Student: The target is the biofilm growth-associated repressor from Peptoniphilus.

Target sequence: MKTKNDNLENTAEVLKVMAHPIRLKIIKSLIDNGPSNVGSLQEKFHIPQPTVSSHLGKLRRAGVLISRRNGTEIYYKVENEFILKLASALFTK

Starting minibinder: SNKKEREEQILLSLAIIIMAEVFVEGLDKKEDKEIVAEAEKEAAVMTLDEIREEIWVLMMQIGNTTDKKEKRRLKKRLQHWFKVLRREAERLAQ

Predicted complex (target, then binder):
Amino acid sequence: MKTKNDNLENTAEVLKVMAHPIRLKIIKSLIDNGPSNVGSLQEKFHIPQPTVSSHLGKLRRAGVLISRRNGTEIYYKVENEFILKLASALFTK
Amino acid sequence: SNKKEREEQILLSLAIIIMAEVFVEGLDKKEDKEIVAEAEKEAAVMTLDEIREEIWVLMMQIGNTTDKKEKRRLKKRLQHWFKVLRREAERLAQ
């Protein structure tokens, strides 16, 4: 049976995974610029590829973003509705 | 509606507070009452959006700082500011 506490705990866990400077930069970039692969994020932030891949993995496992294959490339995208709403109210515009 | 907007403001504030608390994990919890009171005075003339933006800027500054002393200073500032935000959000929720 679903409860308010379960939903709040899941949301808090997602927010805690997001709470890292590199992960917040990645989330903002994916929302502002659209789906991106590891290479483009590496170039944009000047961060080693293993570091970017690790952060993307943590965000994907937490449900903040998804991965999609397009040809030989894997692209990451923010599809989580709560994250999109939070970003629209918090980051800019 | 004004109720929906208020509830959204509370939700956004709680979300950023949760994230900010992660940024200060391990920081000693000692408060400087004068610094907190001064931050509360500043917040009295700020919107919730402005307070959240200040917290966001501090989180980015912490991520961009490598000096341990400066990082600790920024974390202390962040700690004070998210406590201010929590109190303002609680007032809105009453």
């Amino acid at each position: 049976m679903k409860t308010k506490n379960d939903n709040l705990e899941n949301t808090a866990e997602v927010l805690k995974v997001m709470a890292h400077p590199i992960r917040l930069k990645i989330i903002k970039s994916l929302i502002d610029n659209g789906p991106s692969n590891v290479g483009s994020l590496q170039e944009k932030f000047h961060i080693p590829q293993p570091t970017v891949s690790s952060h993307l993995g943590k965000l994907r496992r937490a449900g903040v973003l998804i991965s999609r294959r397009n040809g030989t490339e894997i692209y990451y995208k923010v599809e989580n509705e709560f994250i999109l709403k939070l970003a629209s109210a918090l980051f800019t515009k | 509606s004004n109720k929906k907007e208020r509830e959204e403001q509370i939700l956004l504030s709680l979300a950023i507070i949760i994230m900010a608390e992660v940024f200060v994990e391990g920081l000693d919890k000692k408060e400087d009452k004068e610094i907190v009171a001064e931050a509360e005075k500043e917040a009295a003339v700020m919107t919730l959006d402005e307070i959240r933006e200040e917290i966001w800027v501090l989180m980015m500054q912490i991520g961009n700082t490598t000096d341990k002393k400066e990082k600790r200073r920024l974390k202390k500032r962040l700690q004070h500011w998210f406590k201010v935000l929590r109190r303002e959000a609680e007032r809105l929720a009453q």

Tutor: All structures here, and all verdicts on whether binding rises, falls or holds, are computed rather than measured.

Student: The first design carries D49R, in the binder's helix 3, where Asp49 has no steady target contact. What happens?

Tutor: It is favored by the calculation and becomes the template, the design that further substitutions build on. Arg49 hydrogen-bonds to the backbone of target Ser88, probably thanks to its longer reach. Binder Met19 also gains contact with target Leu86, and binder Trp56 with target Lys28.

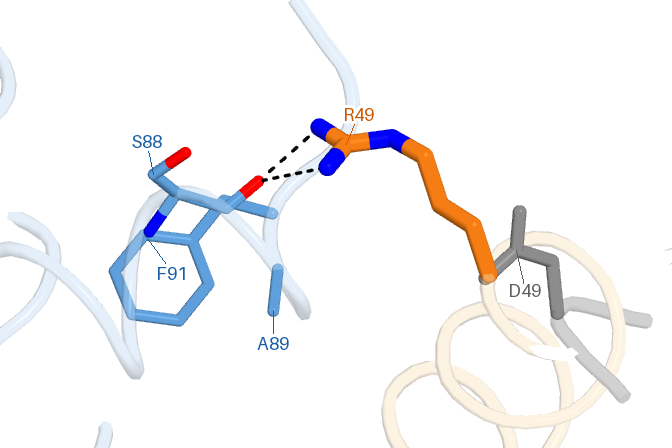
D49R, with the old side chain gray, the new one orange, and target Ser88, Ala89 and Phe91 blue. Here and below, any dashes link polar atoms that lie close in one sampled model; the text follows the consensus of the predictions, so the two can differ.

Student: Trp56, also in helix 3, lies against target Leu24, Lys28, Leu90 and Phe91. What does W56L do?

Tutor: It brings a large predicted loss. Leucine keeps target Leu90 and Phe91 but misses Leu24 and Lys28, suggesting that it takes the broad indole ring to span both target helices.

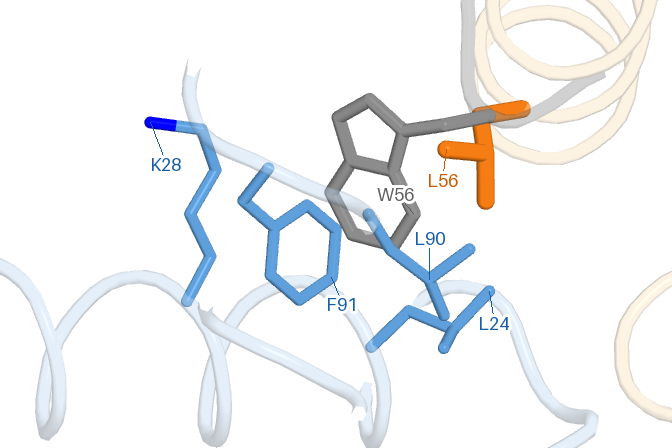
W56L beside target Leu24, Lys28, Leu90 and Phe91.

Student: And E53D, shortening a helix 3 glutamate that rests on target Thr92?

Tutor: Predicted binding is about the same, so the template keeps Glu53. Aspartate makes no lasting contact, which implies that touching target Thr92 contributes little.

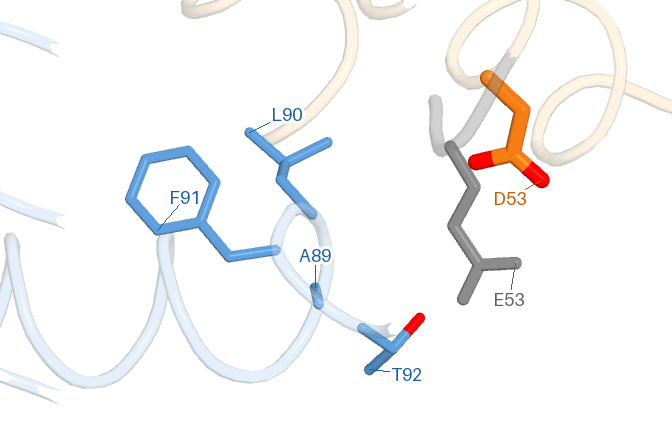
E53D near target Ala89, Leu90, Phe91 and Thr92.

Student: What about W56Q, putting glutamine where the ring meets target Leu24, Lys28, Leu90 and Phe91?

Tutor: It is strongly disfavored, and the binder cannot be placed reliably. A smaller, polar side chain is probably a poor cover for this largely hydrophobic patch.

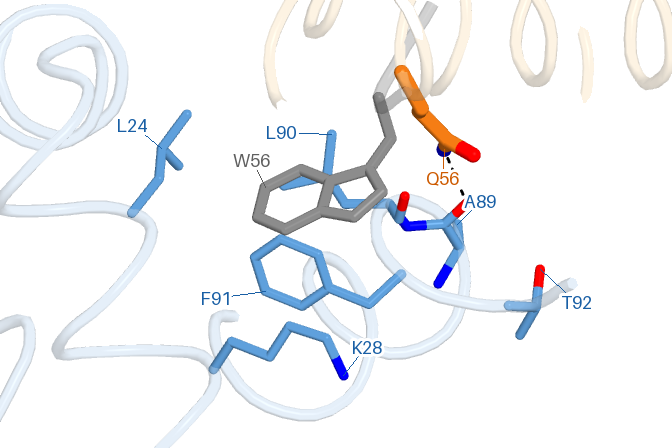
W56Q with target residues including Leu24, Lys28, Leu90 and Phe91.

Student: Binder Arg52, in helix 3, only grazes target Ala89 and Leu90. How does R52I fare?

Tutor: It is predicted to destabilize the complex greatly, leaving no dependable binding mode. Arginine's sparse contacts do not explain so large an effect.

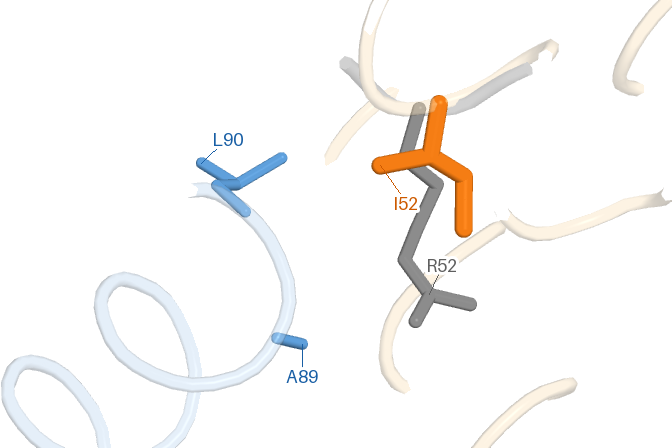
R52I beside target Ala89 and Leu90.

Student: In binder helix 1, Phe23 sits against target Ala19, His20, Pro21 and Leu24. What follows from F23L?

Tutor: The predicted loss is large, and the docking becomes uncertain. Leucine is hydrophobic too, so the size and flat face of the ring probably matter here.

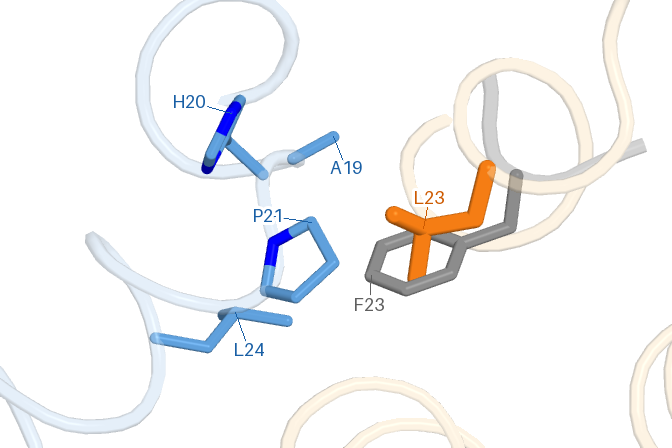
F23L among target Ala19, His20, Pro21 and Leu24.

Student: And R52V, at the arginine that skims target Ala89 and Leu90?

Tutor: The calculation strongly disfavors it and finds no convincing arrangement. Like isoleucine, valine gives up arginine's length and charge, either of which might matter.

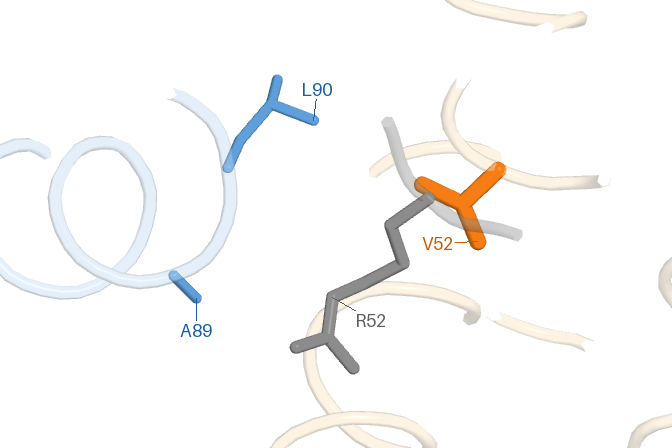
R52V near target Ala89 and Leu90.

Student: Val22, in binder helix 1, touches target Lys16 and Ala19. What does V22D do?

Tutor: It gives a large predicted loss, with no trustworthy pose. Aspartate could in principle pair with the lysine, but the cost of partly burying a charge against the alanine may dominate.

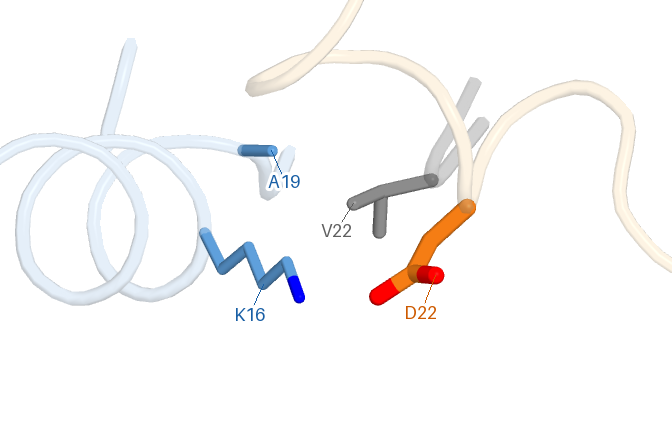
V22D laid onto the template's pose, with target Lys16 and Ala19.

Student: Met19, on the same helix, contacts target Leu15, Met18, Ala19 and Leu86. How about M19L?

Tutor: It is heavily disfavored, and the binder's position is left unresolved. Methionine's flexible, unbranched chain may fit between these residues in a way that leucine cannot.

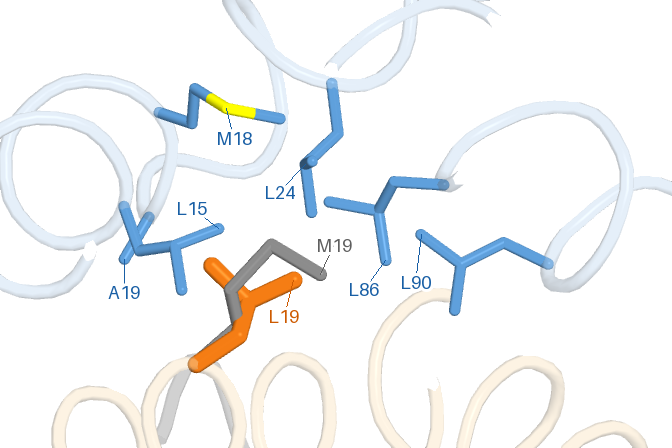
M19L with target residues including Leu15, Met18, Ala19 and Leu86.

Student: Binder Asn64, in helix 3, hydrogen-bonds to target Lys25. What happens with N64S?

Tutor: Predicted binding is essentially unchanged, and the template stays. Serine has no steady target contact, so the neutral hydrogen bond seems to be worth little.

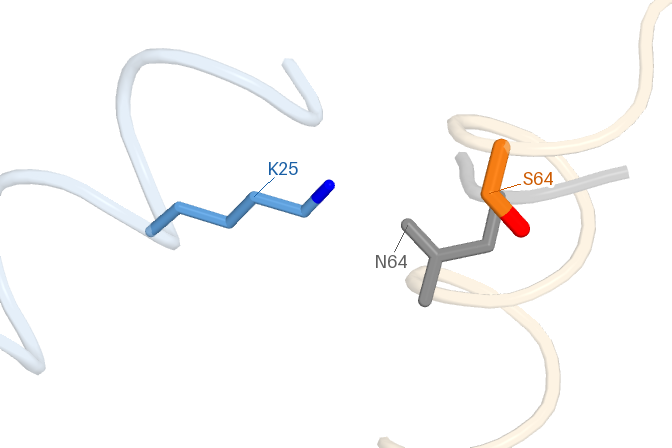
N64S beside target Lys25.

Student: And M59I, at a helix 3 methionine that leans on target Leu24?

Tutor: The modelled interface deteriorates sharply. Ile59 only brushes target Pro21 and Leu24, binder Met60 shifts from target Leu24 to Lys25, and binder Trp56 loses target Lys28. A shorter, branched side chain probably disturbs the packing around it.

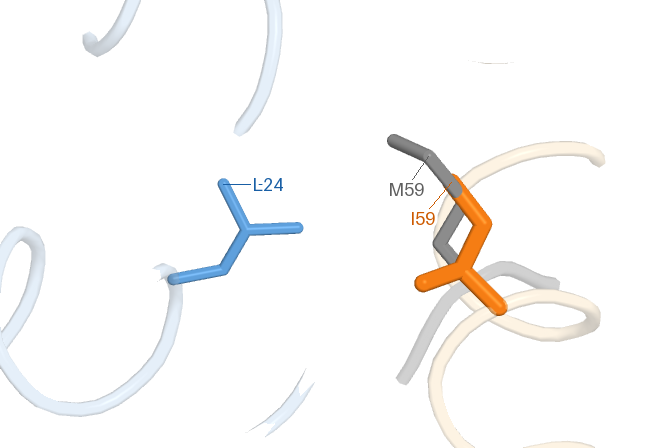
M59I beside target Leu24.

Student: Leu12, in binder helix 1, meets target Lys85, Leu86 and Ala89. What does L12T do?

Tutor: A large predicted loss results. Threonine retains target Leu86 and Ala89 but loses Lys85, while binder Met19 parts from target Leu86. The smaller, more polar residue likely covers this helix less well.

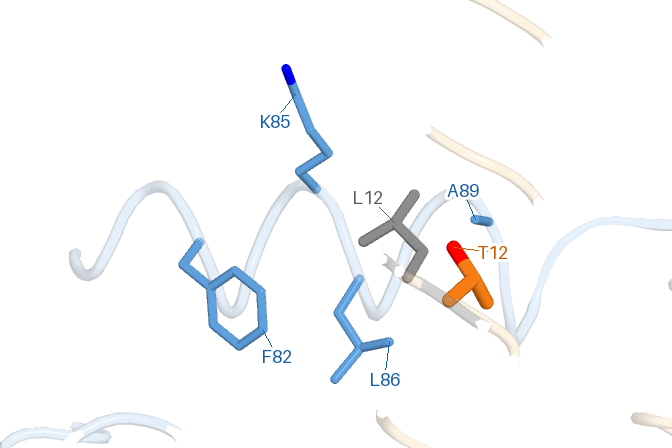
L12T with target Phe82, Lys85, Leu86 and Ala89.

Student: What about N64D, at the asparagine hydrogen-bonded to target Lys25?

Tutor: It is predicted to stabilize the complex, and joins D49R in the template. Asp64 forms a salt bridge with that lysine, so charge probably supplies what asparagine and serine lack. Binder Arg52 also gains a hydrogen bond to the backbone of target Ala89, and binder Met59 and Met60 pick up target Leu90 and Lys25, respectively.

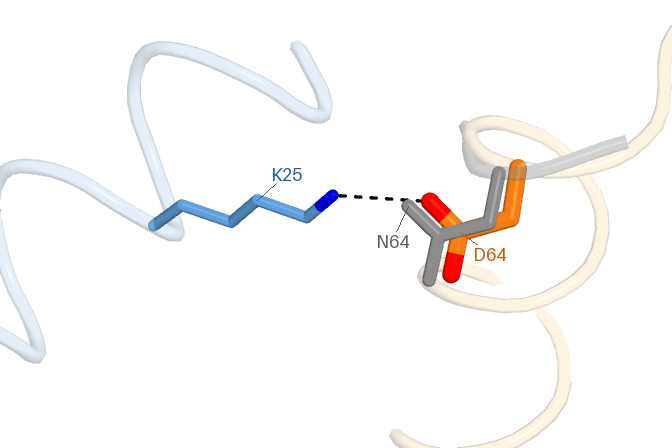
N64D beside target Lys25.

Student: With Arg52 now bonded to the backbone of target Ala89, how does R52L fare?

Tutor: It is strongly disfavored. Leucine touches target Leu90, but its side chain cannot hydrogen-bond. Since leucine suits helices well, the lower helix preference of isoleucine and valine is unlikely to explain this position; losing the long, charged side chain fits all three.

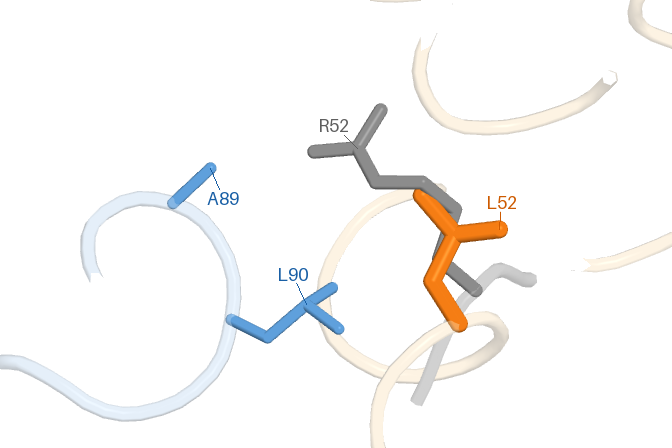
R52L near target Ala89 and Leu90.

Student: In this template, Trp56 contacts target Leu24, Lys28, Leu90, Phe91 and Thr92. What does W56L do here?

Tutor: The modelled interface again deteriorates greatly. Leucine holds only target Leu90 and Phe91, and binder Glu8 loses its salt bridge to target Lys85. Binder Asp64 apparently cannot make up for the missing ring.

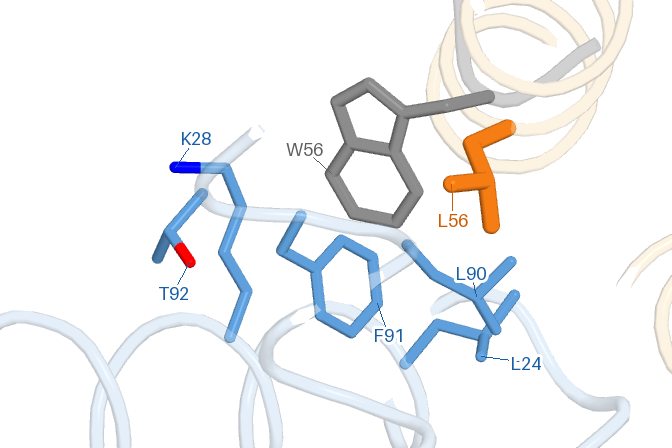
W56L among target Leu24, Lys28, Leu90, Phe91 and Thr92.

Student: Binder Ala15, in helix 1, nestles against target Leu15 and Leu86. What about A15R?

Tutor: It is predicted to destabilize the complex severely. Arginine keeps both contacts and adds target Phe82, but binder Leu11 loses that phenylalanine, and binder Glu8 and Leu12 lose target Lys85. The added bulk probably displaces its neighbours.

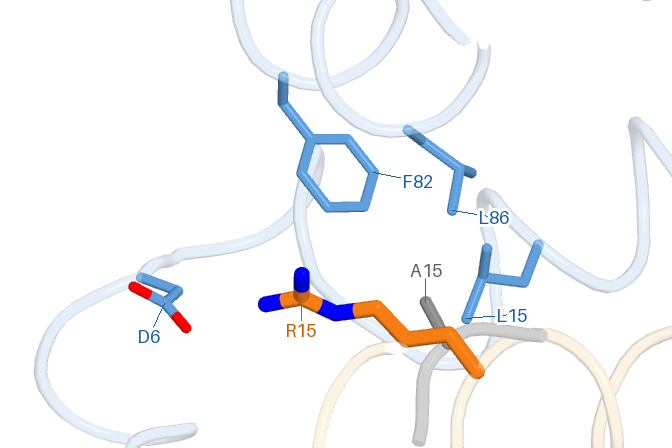
A15R with target Asp6, Leu15, Phe82 and Leu86.

Student: And R52I on this template, where arginine bonds to the backbone of target Ala89?

Tutor: The predicted loss is large. Isoleucine rests on target Leu90 without the hydrogen bond, and binder Glu8 and Leu12 separate from target Lys85. Arginine may help seat the binder as a whole.

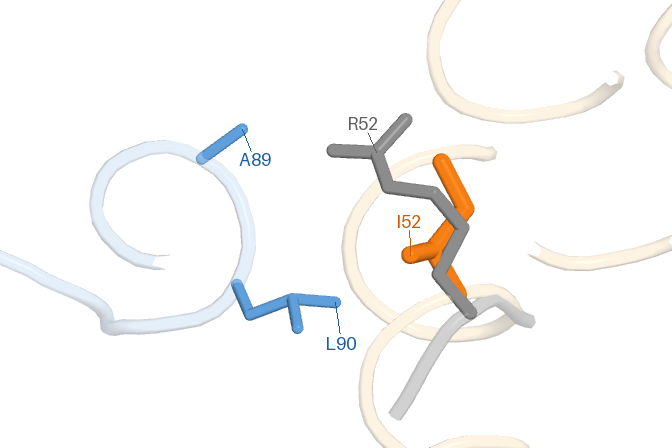
R52I beside target Ala89 and Leu90.

Student: What does M19N do, where methionine lies among target Leu15, Met18, Ala19 and Leu86?

Tutor: The calculation strongly disfavors it and yields no reliable complex. Asparagine is polar and, like leucine, shorter and branched, so it probably fills this hydrophobic site poorly.

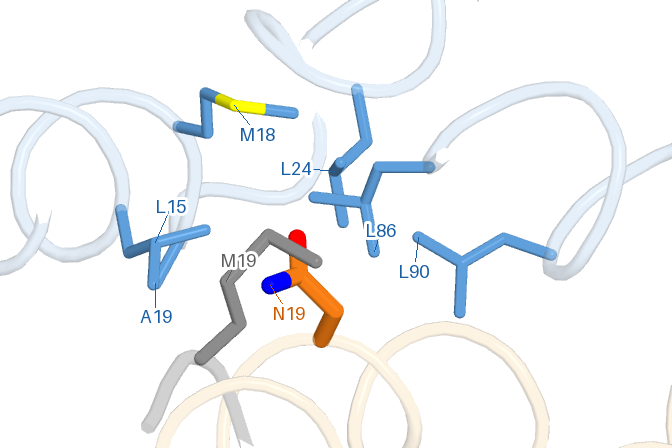
M19N with target residues including Leu15, Met18, Ala19 and Leu86.

Student: And E53H, at the glutamate resting on target Thr92?

Tutor: The modelled interface improves, and the substitution is kept. His53 hydrogen-bonds to the backbone of target Phe91 and lies against target Lys93. Binder Ile16 and Arg52 gain packing with target Ala89, although binder Met59 loses target Leu24 and Leu90. Histidine can donate a hydrogen bond, unlike charged glutamate or aspartate, which may explain the gain.

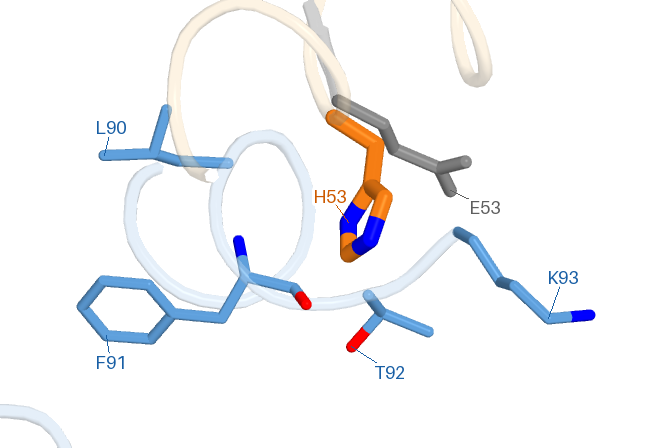
E53H near target Leu90, Phe91, Thr92 and Lys93.

Student: Which design is best overall?

Tutor: The one combining D49R, N64D and E53H, a large predicted gain over the start, with a confidently modelled interface.

Final sequence: SNKKEREEQILLSLAIIIMAEVFVEGLDKKEDKEIVAEAEKEAAVMTLREIRHEIWVLMMQIGDTTDKKEKRRLKKRLQHWFKVLRREAERLAQ

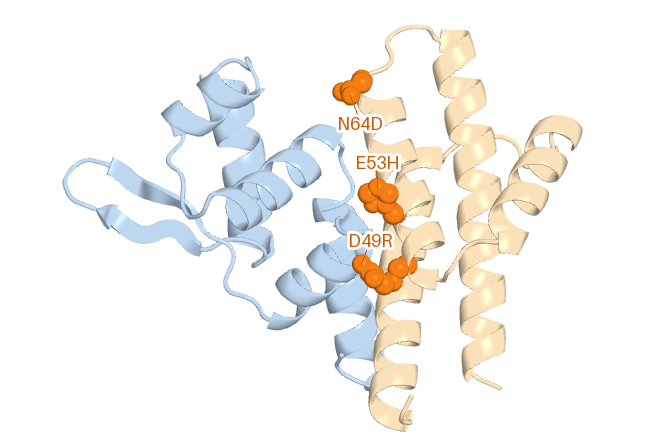
The final complex, with the target pale blue, the binder pale orange, and binder Arg49, His53 and Asp64 as orange spheres.

Student: What does this target want from a binder?

Tutor: The predictions favor a closely fitted hydrophobic core. On binder helix 1, that means leucine at 12, a small alanine at 15, flexible methionine at 19, nonpolar valine at 22 and an aromatic ring at 23. On helix 3, it means tryptophan at 56, spanning target Leu24 and Phe91, and methionine over isoleucine at 59.

Around that core, they favor an acid at binder position 64 facing target Lys25, with Arg49 and His53 reaching the target backbone, at Lys93 and Phe91 in the final model. Binder Arg52 is worth keeping despite its few contacts.

They argue against shrinking the binder's aromatic residues, putting polar groups in its core, crowding position 15, or placing branched hydrophobic side chains at 19, 52 or 59.